A binder for this site on N-(5'-phosphoribosyl)anthranilate isomerase has to satisfy a chemically mixed surface. Most of it is loop, with aromatic rings and prolines lying among acidic and basic side chains, so any nonpolar surface must be covered without stranding the polar groups beside it.

Target sequence: MILKVCGMADPENISGLTHINEVDWMGMIFYPPSGRYVPNFGQEPTFYKQLSIPKVGVFVNENTDEILKKVTDYGLSMVQLHGDESPELLKAIREKSNVKLIKVFRVGADWNWQTLEPYEALVDYFLFDTDGPSYGGTGHQFNWELLNNYPFKTSFLLSGGIAPEDTESLKNCFQKFPAMVGIDINSKFEISKGIKDLEKIKLFTAAIKDDVVSKKN

Starting binder, a 70-residue minibinder: MSEEEEKEMRRARKENKKLMKRLRELEAILERAEKEGGGMSEEERERIEREIAKLEAPLASLAPILYSHL

Computed backbone of the complex, before any changes:
């Protein structure tokens, strides 16, 4: 199971995160209004670029040239498109870079999986953000029943309000859905915006990545 | 999140997608005119640029609703 930790920005916090071997991907937010906006943390791009951990740049409705500049300057392995980016934008990025593409969709009770069709050949991964409201009134951040109708082979990550207590539910979901390759964690693992609680992450990763379930074995 | 907040989020996402589609259409018109080396008057270009500028405030008003969790 891929473990992505998003919203990393602070250099000391990031240095500590890189010592947690079970963390696969680090997410870095390049949306200026965010309290997790990486440039606000005062480090030169080369600090991030030299890190060996795969880096995911998170963008909202940004233009291709700015995205590609961040890919180069920060050494991004992946670009996560979290807004209303068109298939044409994804095509433009693919024409100019080998960076992997993640397209985010907010999934809710009236979700239509066919919305993904124009993107499925363009992305390396989908990411389903389930932190939004759930029609049906359960209050759970994951509406697992929606995934029963996922019709594509394209790999996806689950995101949205994942908390330390969700380990068993996530392991069950990972075994149930062949296209699910990982999870994305952020706010429930923070001390403050952009500052992760590394001990909480270390305990969670140990629980979620035991040898029995980590590779759908 | 309340039922009212859920409806606001859905309306905001729908409106944002519509505005972004319009923005991309206008930008594509300018890009094609530039590549084809003319055929667009200064007045026509300025009109399109004004239409693009009109989209800025509506998009900015939706962003806090849509992306506050980032």
């Amino acid at each position: 199971m891929i473990l992505k930790v998003c919203g990393m920005a602070d250099p000391e916090n990031i240095s500590g995160l890189t010592h947690i071997n079970e963390v696969d991907w680090m997410g870095m937010i390049f949306y200026p209004p965010s309290g997790r906006y990486v440039p606000n943390f005062g480090q030169e791009p080369t600090f991030y670029k030299q890190l060996s951990i795969p880096k995911v740049g998170v963008f909202v409705n940004e233009n291709t040239d700015e995205i590609l500049k961040k890919v180069t300057d920060y050494g991004l392995s992946m670009v996560q498109l979290h807004g209303d980016e068109s298939p044409e934008l994804l095509k433009a990025i693919r024409e100019k870079s080998n960076v992997k593409l993640i397209k985010v969709f907010r999934v809710g009770a009236d979700w239509n999986w066919q919305t993904l069709e124009p993107y499925e050949a363009l992305v390396d991964y989908f990411l389903f953000d389930t932190d939004g409201p759930s029609y049906g009134g359960t209050g759970h951040q994951f509406n697992w029943e929606l995934l029963n109708n996922y019709p594509f082979k394209t790999s996806f990550l689950l995101s949205g309000g994942i908390a330390p207590e969700d380990t068993e539910s996530l392991k069950n979901c990972f075994q149930k859905f062949p296209a699910m390759v990982g999870i994305d964690i952020n706010s429930k693992f923070e001390i403050s915006k952009g500052i992760k609680d590394l001990e909480k992450i270390k305990l969670f990763t140990a629980a979620i990545k035991d040898d029995v379930v980590s590779k759908k074995n | 999140m309340s039922e009212e907040e859920e409806k606001e989020m859905r309306r905001a996402r729908k409106e944002n997608k519509k505005l972004m589609k319009r923005l991309r259409e206008l930008e594509a018109i300018l890009e094609r005119a530039e590549k084809e080396g003319g055929g667009m008057s200064e007045e026509e270009r300025e009109r399109i640029e004004r239409e693009i500028a009109k989209l800025e405030a509506p998009l900015a008003s939706l962003a806090p609703i849509l992306y506050s969790h980032l």

All structures here are computed, and every change in binding is a prediction, with no measurement behind it. The binder has two helices and a short C-terminal tail. At the start, helix 1 hydrogen-bonds to target D84, Y67 on helix 2 lies against target Y31, V60, H82 and G83, and the tail reaches target S34, R36, H82 and D129. Each candidate is compared with the parent, the best design up to that point.

With L70Q, the modelled interface deteriorates. In the parent, this terminal leucine rests against target Y31 and H82 while its backbone hydrogen-bonds to S34 and R36. The glutamine candidate cannot be placed reliably, so its contacts are unknown. A polar amide is plausibly a poor substitute for hydrocarbon between these rings.

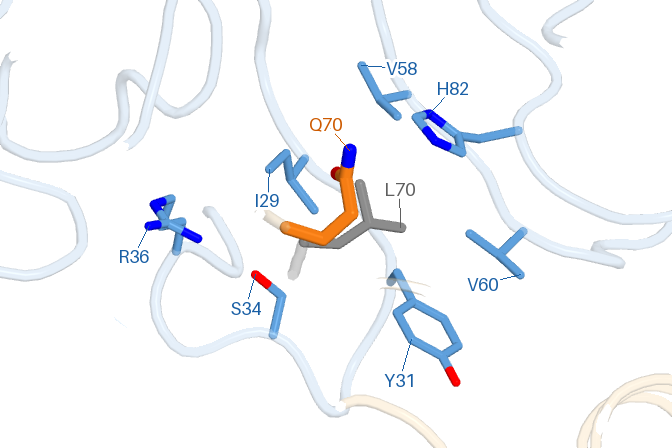
L70Q near target Y31, S34, R36 and H82, with the old side chain gray, the new one orange and target residues blue. Here and below, any dashes link polar atoms that lie close in one sampled model; a bond that most other predictions lack is treated as absent in the text.

E6I/L70F scores below the parent. Binder E6, early in helix 1, touches target P133 before the change, and L70 sits against Y31 and H82. Both replacements are hydrophobic, yet no dependable binding arrangement emerges, and this candidate alone cannot show which is responsible.

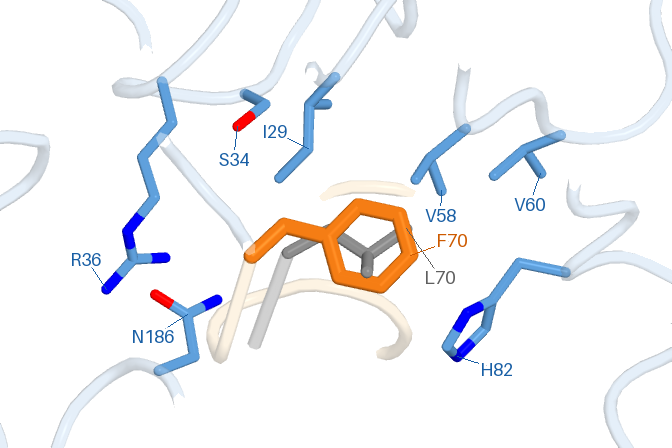
L70F, from the E6I/L70F candidate, near target I29, V58, V60 and H82.

L70F on its own is predicted to be harmful. The placement is again uncertain, so phenylalanine is sufficient for a loss without E6I. Since both glutamine and phenylalanine fare poorly, the space beside target Y31 and H82 may select for shape as well as hydrophobicity, with a rigid ring being hard to accommodate.

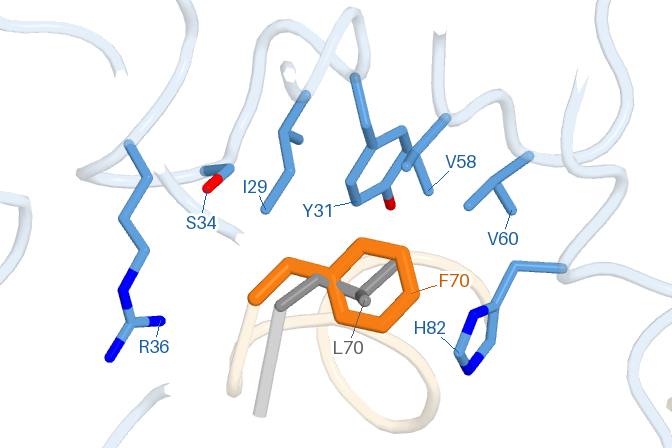
L70F alone, with target I29, Y31, V58 and H82.

H69P is predicted to be harmless, scoring about level with the parent, which is retained. Proline gives up this tail histidine's hydrogen bonds to target H82 and D129 but keeps the backbone bond to R36, and binder L70 gains contact with target I29. The histidine's bonds seem to add little overall, or else the new contact compensates.

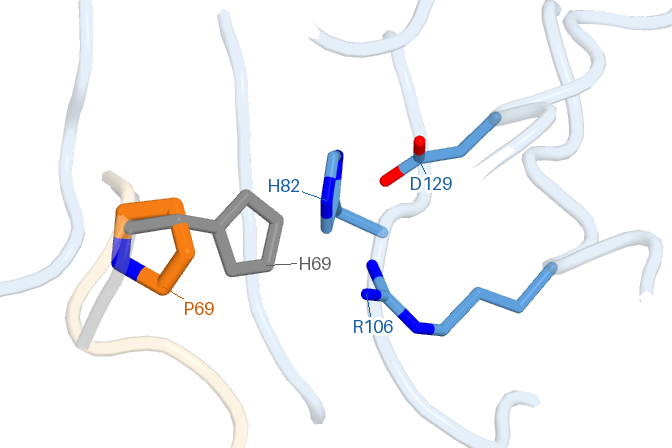
H69P beside target H82, R106 and D129.

N16H/H69E brings a large predicted gain and becomes the parent. On helix 1, H16 keeps the hydrogen bond that asparagine made to target D84 and also lays its ring against that residue. E69, like proline before it, retains the backbone bond to R36 and loses the bonds to H82 and D129. Binder L70 again reaches target I29, while binder E6 leaves P133. The added surface at position 16 could help, as could an acid near the target's arginines, but neither replacement is tested alone, so the gain belongs to the pair.

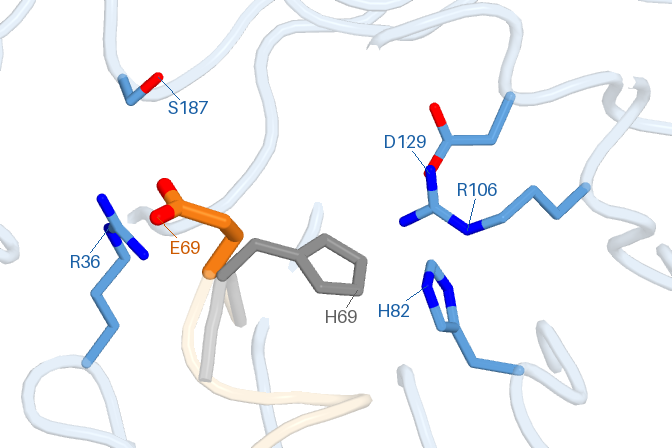
H69E, from the N16H/H69E candidate, among target R36, H82, R106, D129 and S187.

H16F scores far below the new parent. No trustworthy model of the complex results. Phenylalanine keeps a ring but cannot hydrogen-bond to target D84, as asparagine and histidine both do, which suggests that this position needs a polar group.

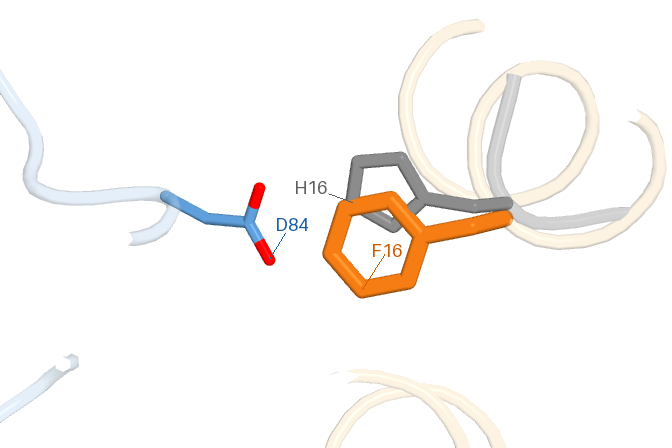
H16F near target D84, with the variant laid onto the earlier design's pose.

The modelled interface improves with S68G, and the replacement is carried forward. The tail serine made a backbone hydrogen bond to target K193, whereas glycine only grazes R106 and D129. The larger change is that the binder shifts on the target. Binder R13 leaves its like-charged neighbour, target R106, and forms a salt bridge with D84, while binder H16 moves its hydrogen bond from D84 to Y31. Glycine's backbone freedom may permit this better pairing of charges, far along the chain from the replacement itself.

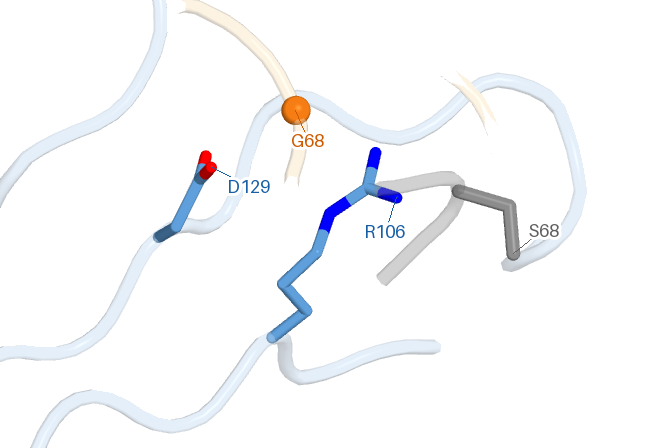
S68G near target R106 and D129, with the old binder laid onto the new pose.

E27M is predicted to be helpful and joins the parent. The glutamate on helix 1 only brushed target P32, but methionine settles against it, and binder R24 gains contact with target E62. A proline ring offers a carboxylate no partner, so a flexible nonpolar side chain is likely the better match.

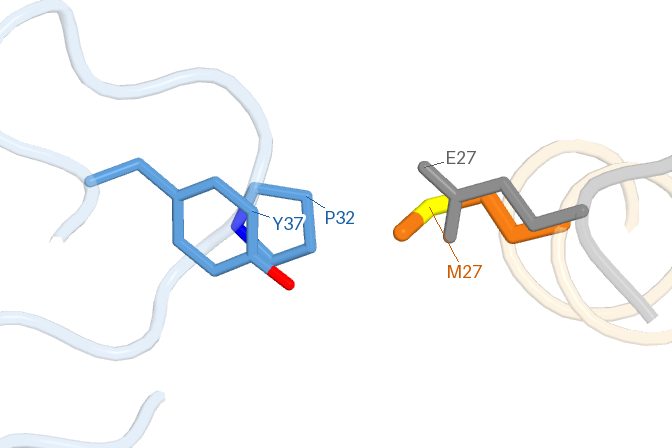
E27M with target P32 and Y37.

L70I leaves the modelled interface about as good as before, and leucine stays. Isoleucine preserves the contacts with target Y31 and H82 and the backbone bonds to S34 and R36, and it also touches I29 and V58. Those additions bring no evident benefit. Set beside glutamine and phenylalanine, the result points to a preference for an aliphatic side chain of about this size.

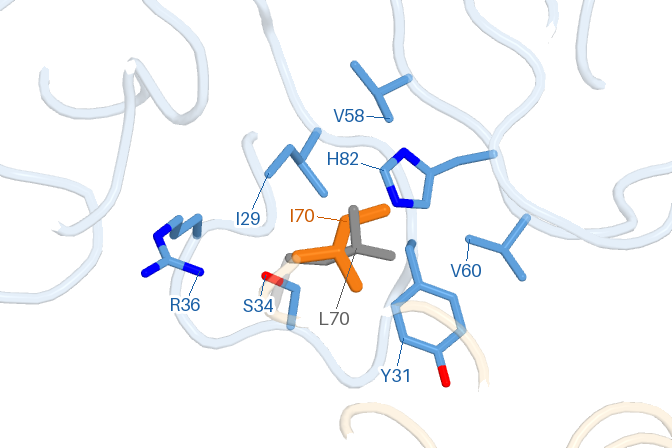
L70I among target I29, Y31, V58, V60 and H82.

For A60E/Y67W, the outcome is a predicted loss. Binder A60, on helix 2, has no lasting contact, and glutamate there just skims target P33. Y67 is much more involved, lying against target V60, H82, G83 and D84 and hydrogen-bonding to N61, D84 and the H82 residue through its own backbone in that last case. Tryptophan keeps that backbone bond and much of the packing, and adds Y31, but loses the bonds to N61 and D84. Contacts from binder R24 to target E62 and binder A63 to target Y31 also disappear. The missing tyrosine hydroxyl is a reasonable explanation, although A60E may contribute.

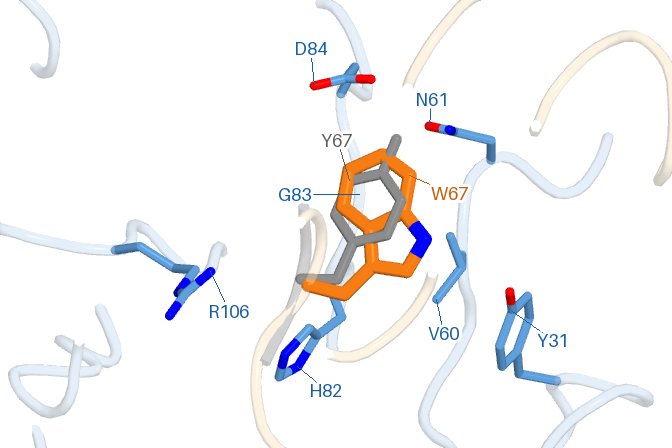
Y67W, from the A60E/Y67W candidate, with target Y31, V60, N61, H82, G83 and D84.

E5L/M27Q scores below the parent. Position 5, near the start of helix 1, stays clear of the target as either residue. Glutamine at 27 makes only glancing contact with target P32, much as glutamate did, and renewed contact between binder L70 and target I29 does not make up the difference. This fits a need for nonpolar surface against the proline, though an effect of E5L cannot be excluded.

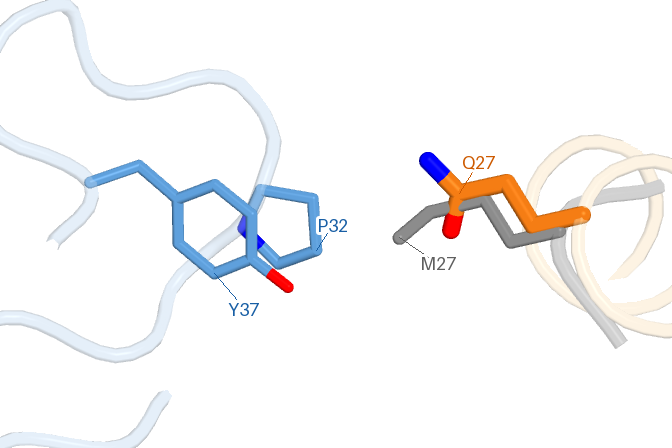
M27Q, from the E5L/M27Q candidate, with target P32 and Y37.

L66Y causes a large predicted loss. Leucine and tyrosine at this helix 2 position both only graze target R106, so the direct contact explains little. The changes are around it. Binder Y67 loses its hydrogen bonds to target H82 and D84, and binder A63 leaves Y31. Binder E69 gains bonds to R36 and the backbone of G161 but comes close to the like-charged D131. The bulkier ring probably disturbs how the helix end and tail are seated.

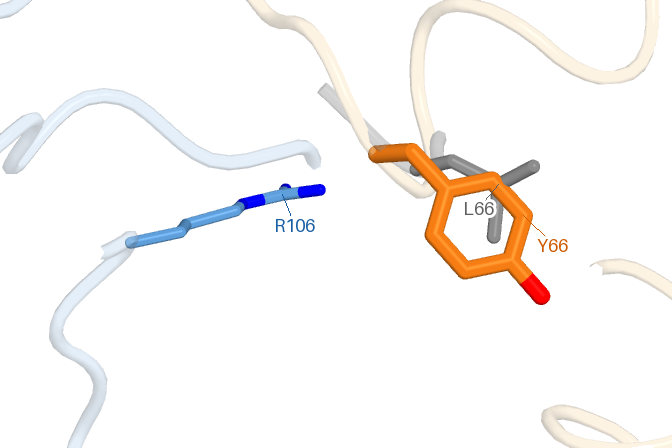
L66Y beside target R106.

The modelled interface deteriorates under R13S/Y67H. Serine at 13 still touches and hydrogen-bonds to target D84, but the salt bridge is gone. Histidine at 67 loses tyrosine's network and is left with faint contact to H82 and D129. Along helix 1, H16 and K17 pick up target N61, while M20 leaves P33 and R24 leaves V60 and E62. Two likely anchors are weakened at once, and their shares of the loss cannot be separated.

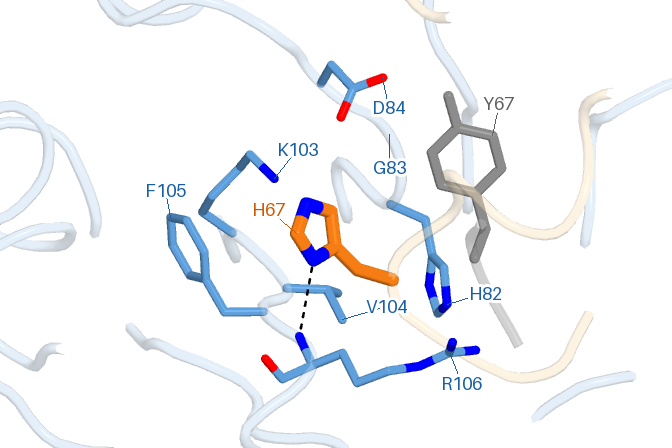
Y67H, from the R13S/Y67H candidate, near target H82, G83, D84 and R106.

E56N makes no appreciable difference to the prediction and is not kept. Neither glutamate nor asparagine at this helix 2 position holds a contact with the target, so removing the charge has little to act on.

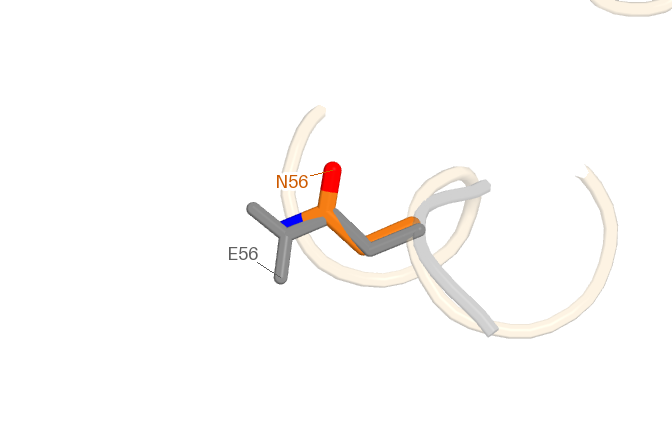
E56N, with no target residue close enough to be drawn.

P64M/L70I scores roughly level with the parent, which stands. Binder P64, on helix 2, makes a backbone hydrogen bond to target R106, whereas methionine only skims that residue. I70 reproduces leucine's contacts, and binder R24 loses its hold on target V60 and E62. Because L70I alone is neutral, P64M also appears tolerated, and the lost contacts may be individually dispensable.

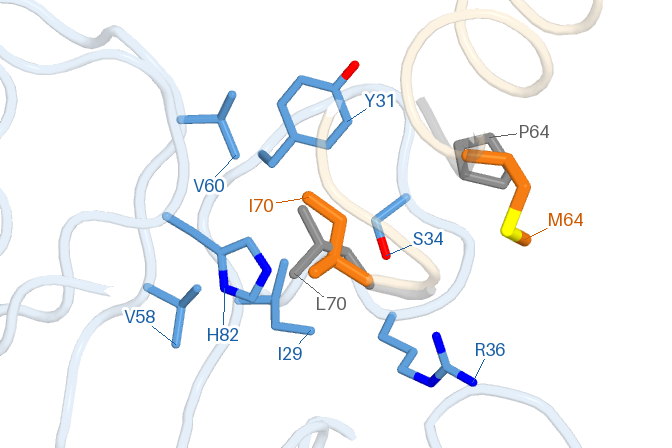
L70I, from the P64M/L70I candidate, with target Y31, S34, R36 and H82.

S61A is predicted to be harmless but offers no gain, so it is not adopted. This helix 2 position has no persistent contact as serine or alanine. Elsewhere, binder K35 comes near target K69, a like-charge approach with no evident cost.

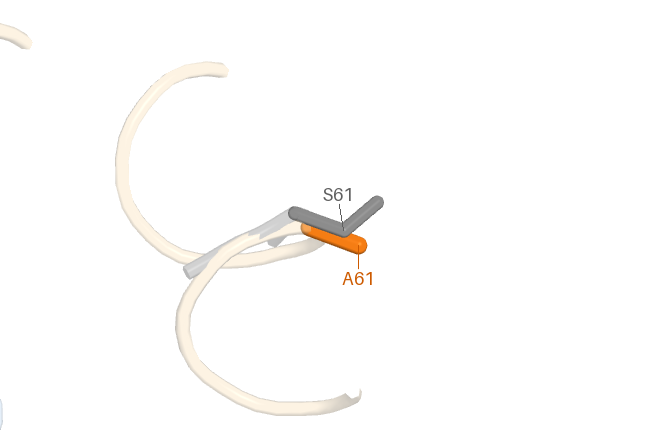
S61A, which has no target residue near enough to show.

The best design overall carries N16H/E27M/S68G/H69E. It scores far above the starting binder, and its interface is predicted with confidence.

Final sequence: MSEEEEKEMRRARKEHKKLMKRLRELMAILERAEKEGGGMSEEERERIEREIAKLEAPLASLAPILYGEL

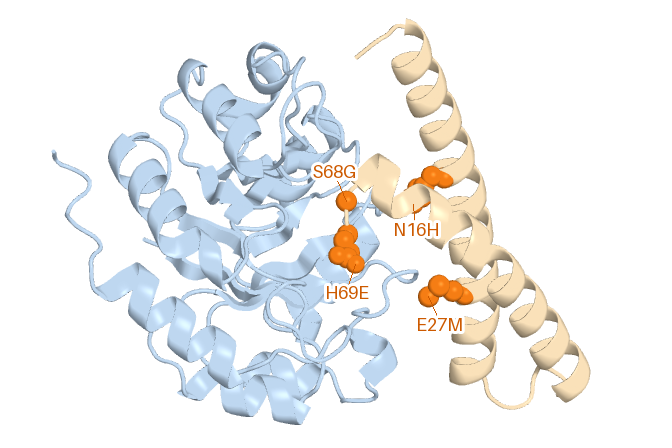
The whole final complex, with the target pale blue, the binder pale orange and side chains that differ from the start as orange spheres.

For this target, the predictions favor an interface built around the end of helix 2 and the tail. Binder position 67 suits tyrosine, with its ring against target V60, H82 and G83 and hydrogen bonds to N61 and D84, although the alternatives were tried only in pairs. Position 70 suits leucine or isoleucine against target Y31 and H82, with its backbone bonded to S34 and R36. Glycine is favored at 68, apparently for the repositioning it allows. Glutamate at 69, which bonds to target S187 in the final model, is supported only together with H16.

Along helix 1, the predictions favor matching each patch of the target in kind: arginine at 13 for D84, a hydrogen-bonding histidine at 16 for Y31, and methionine at 27 for P32. Binder M20, L23 and L59 cover target P33, and binder R24 forms a salt bridge with E62, though these positions were not varied. Positions 56, 61 and 64 tolerate the replacements tried without benefiting. The models argue against phenylalanine at 16, glutamine or phenylalanine at 70, tyrosine at 66 and, more tentatively, a polar side chain at 27 or any change that costs Y67 its hydrogen bonds.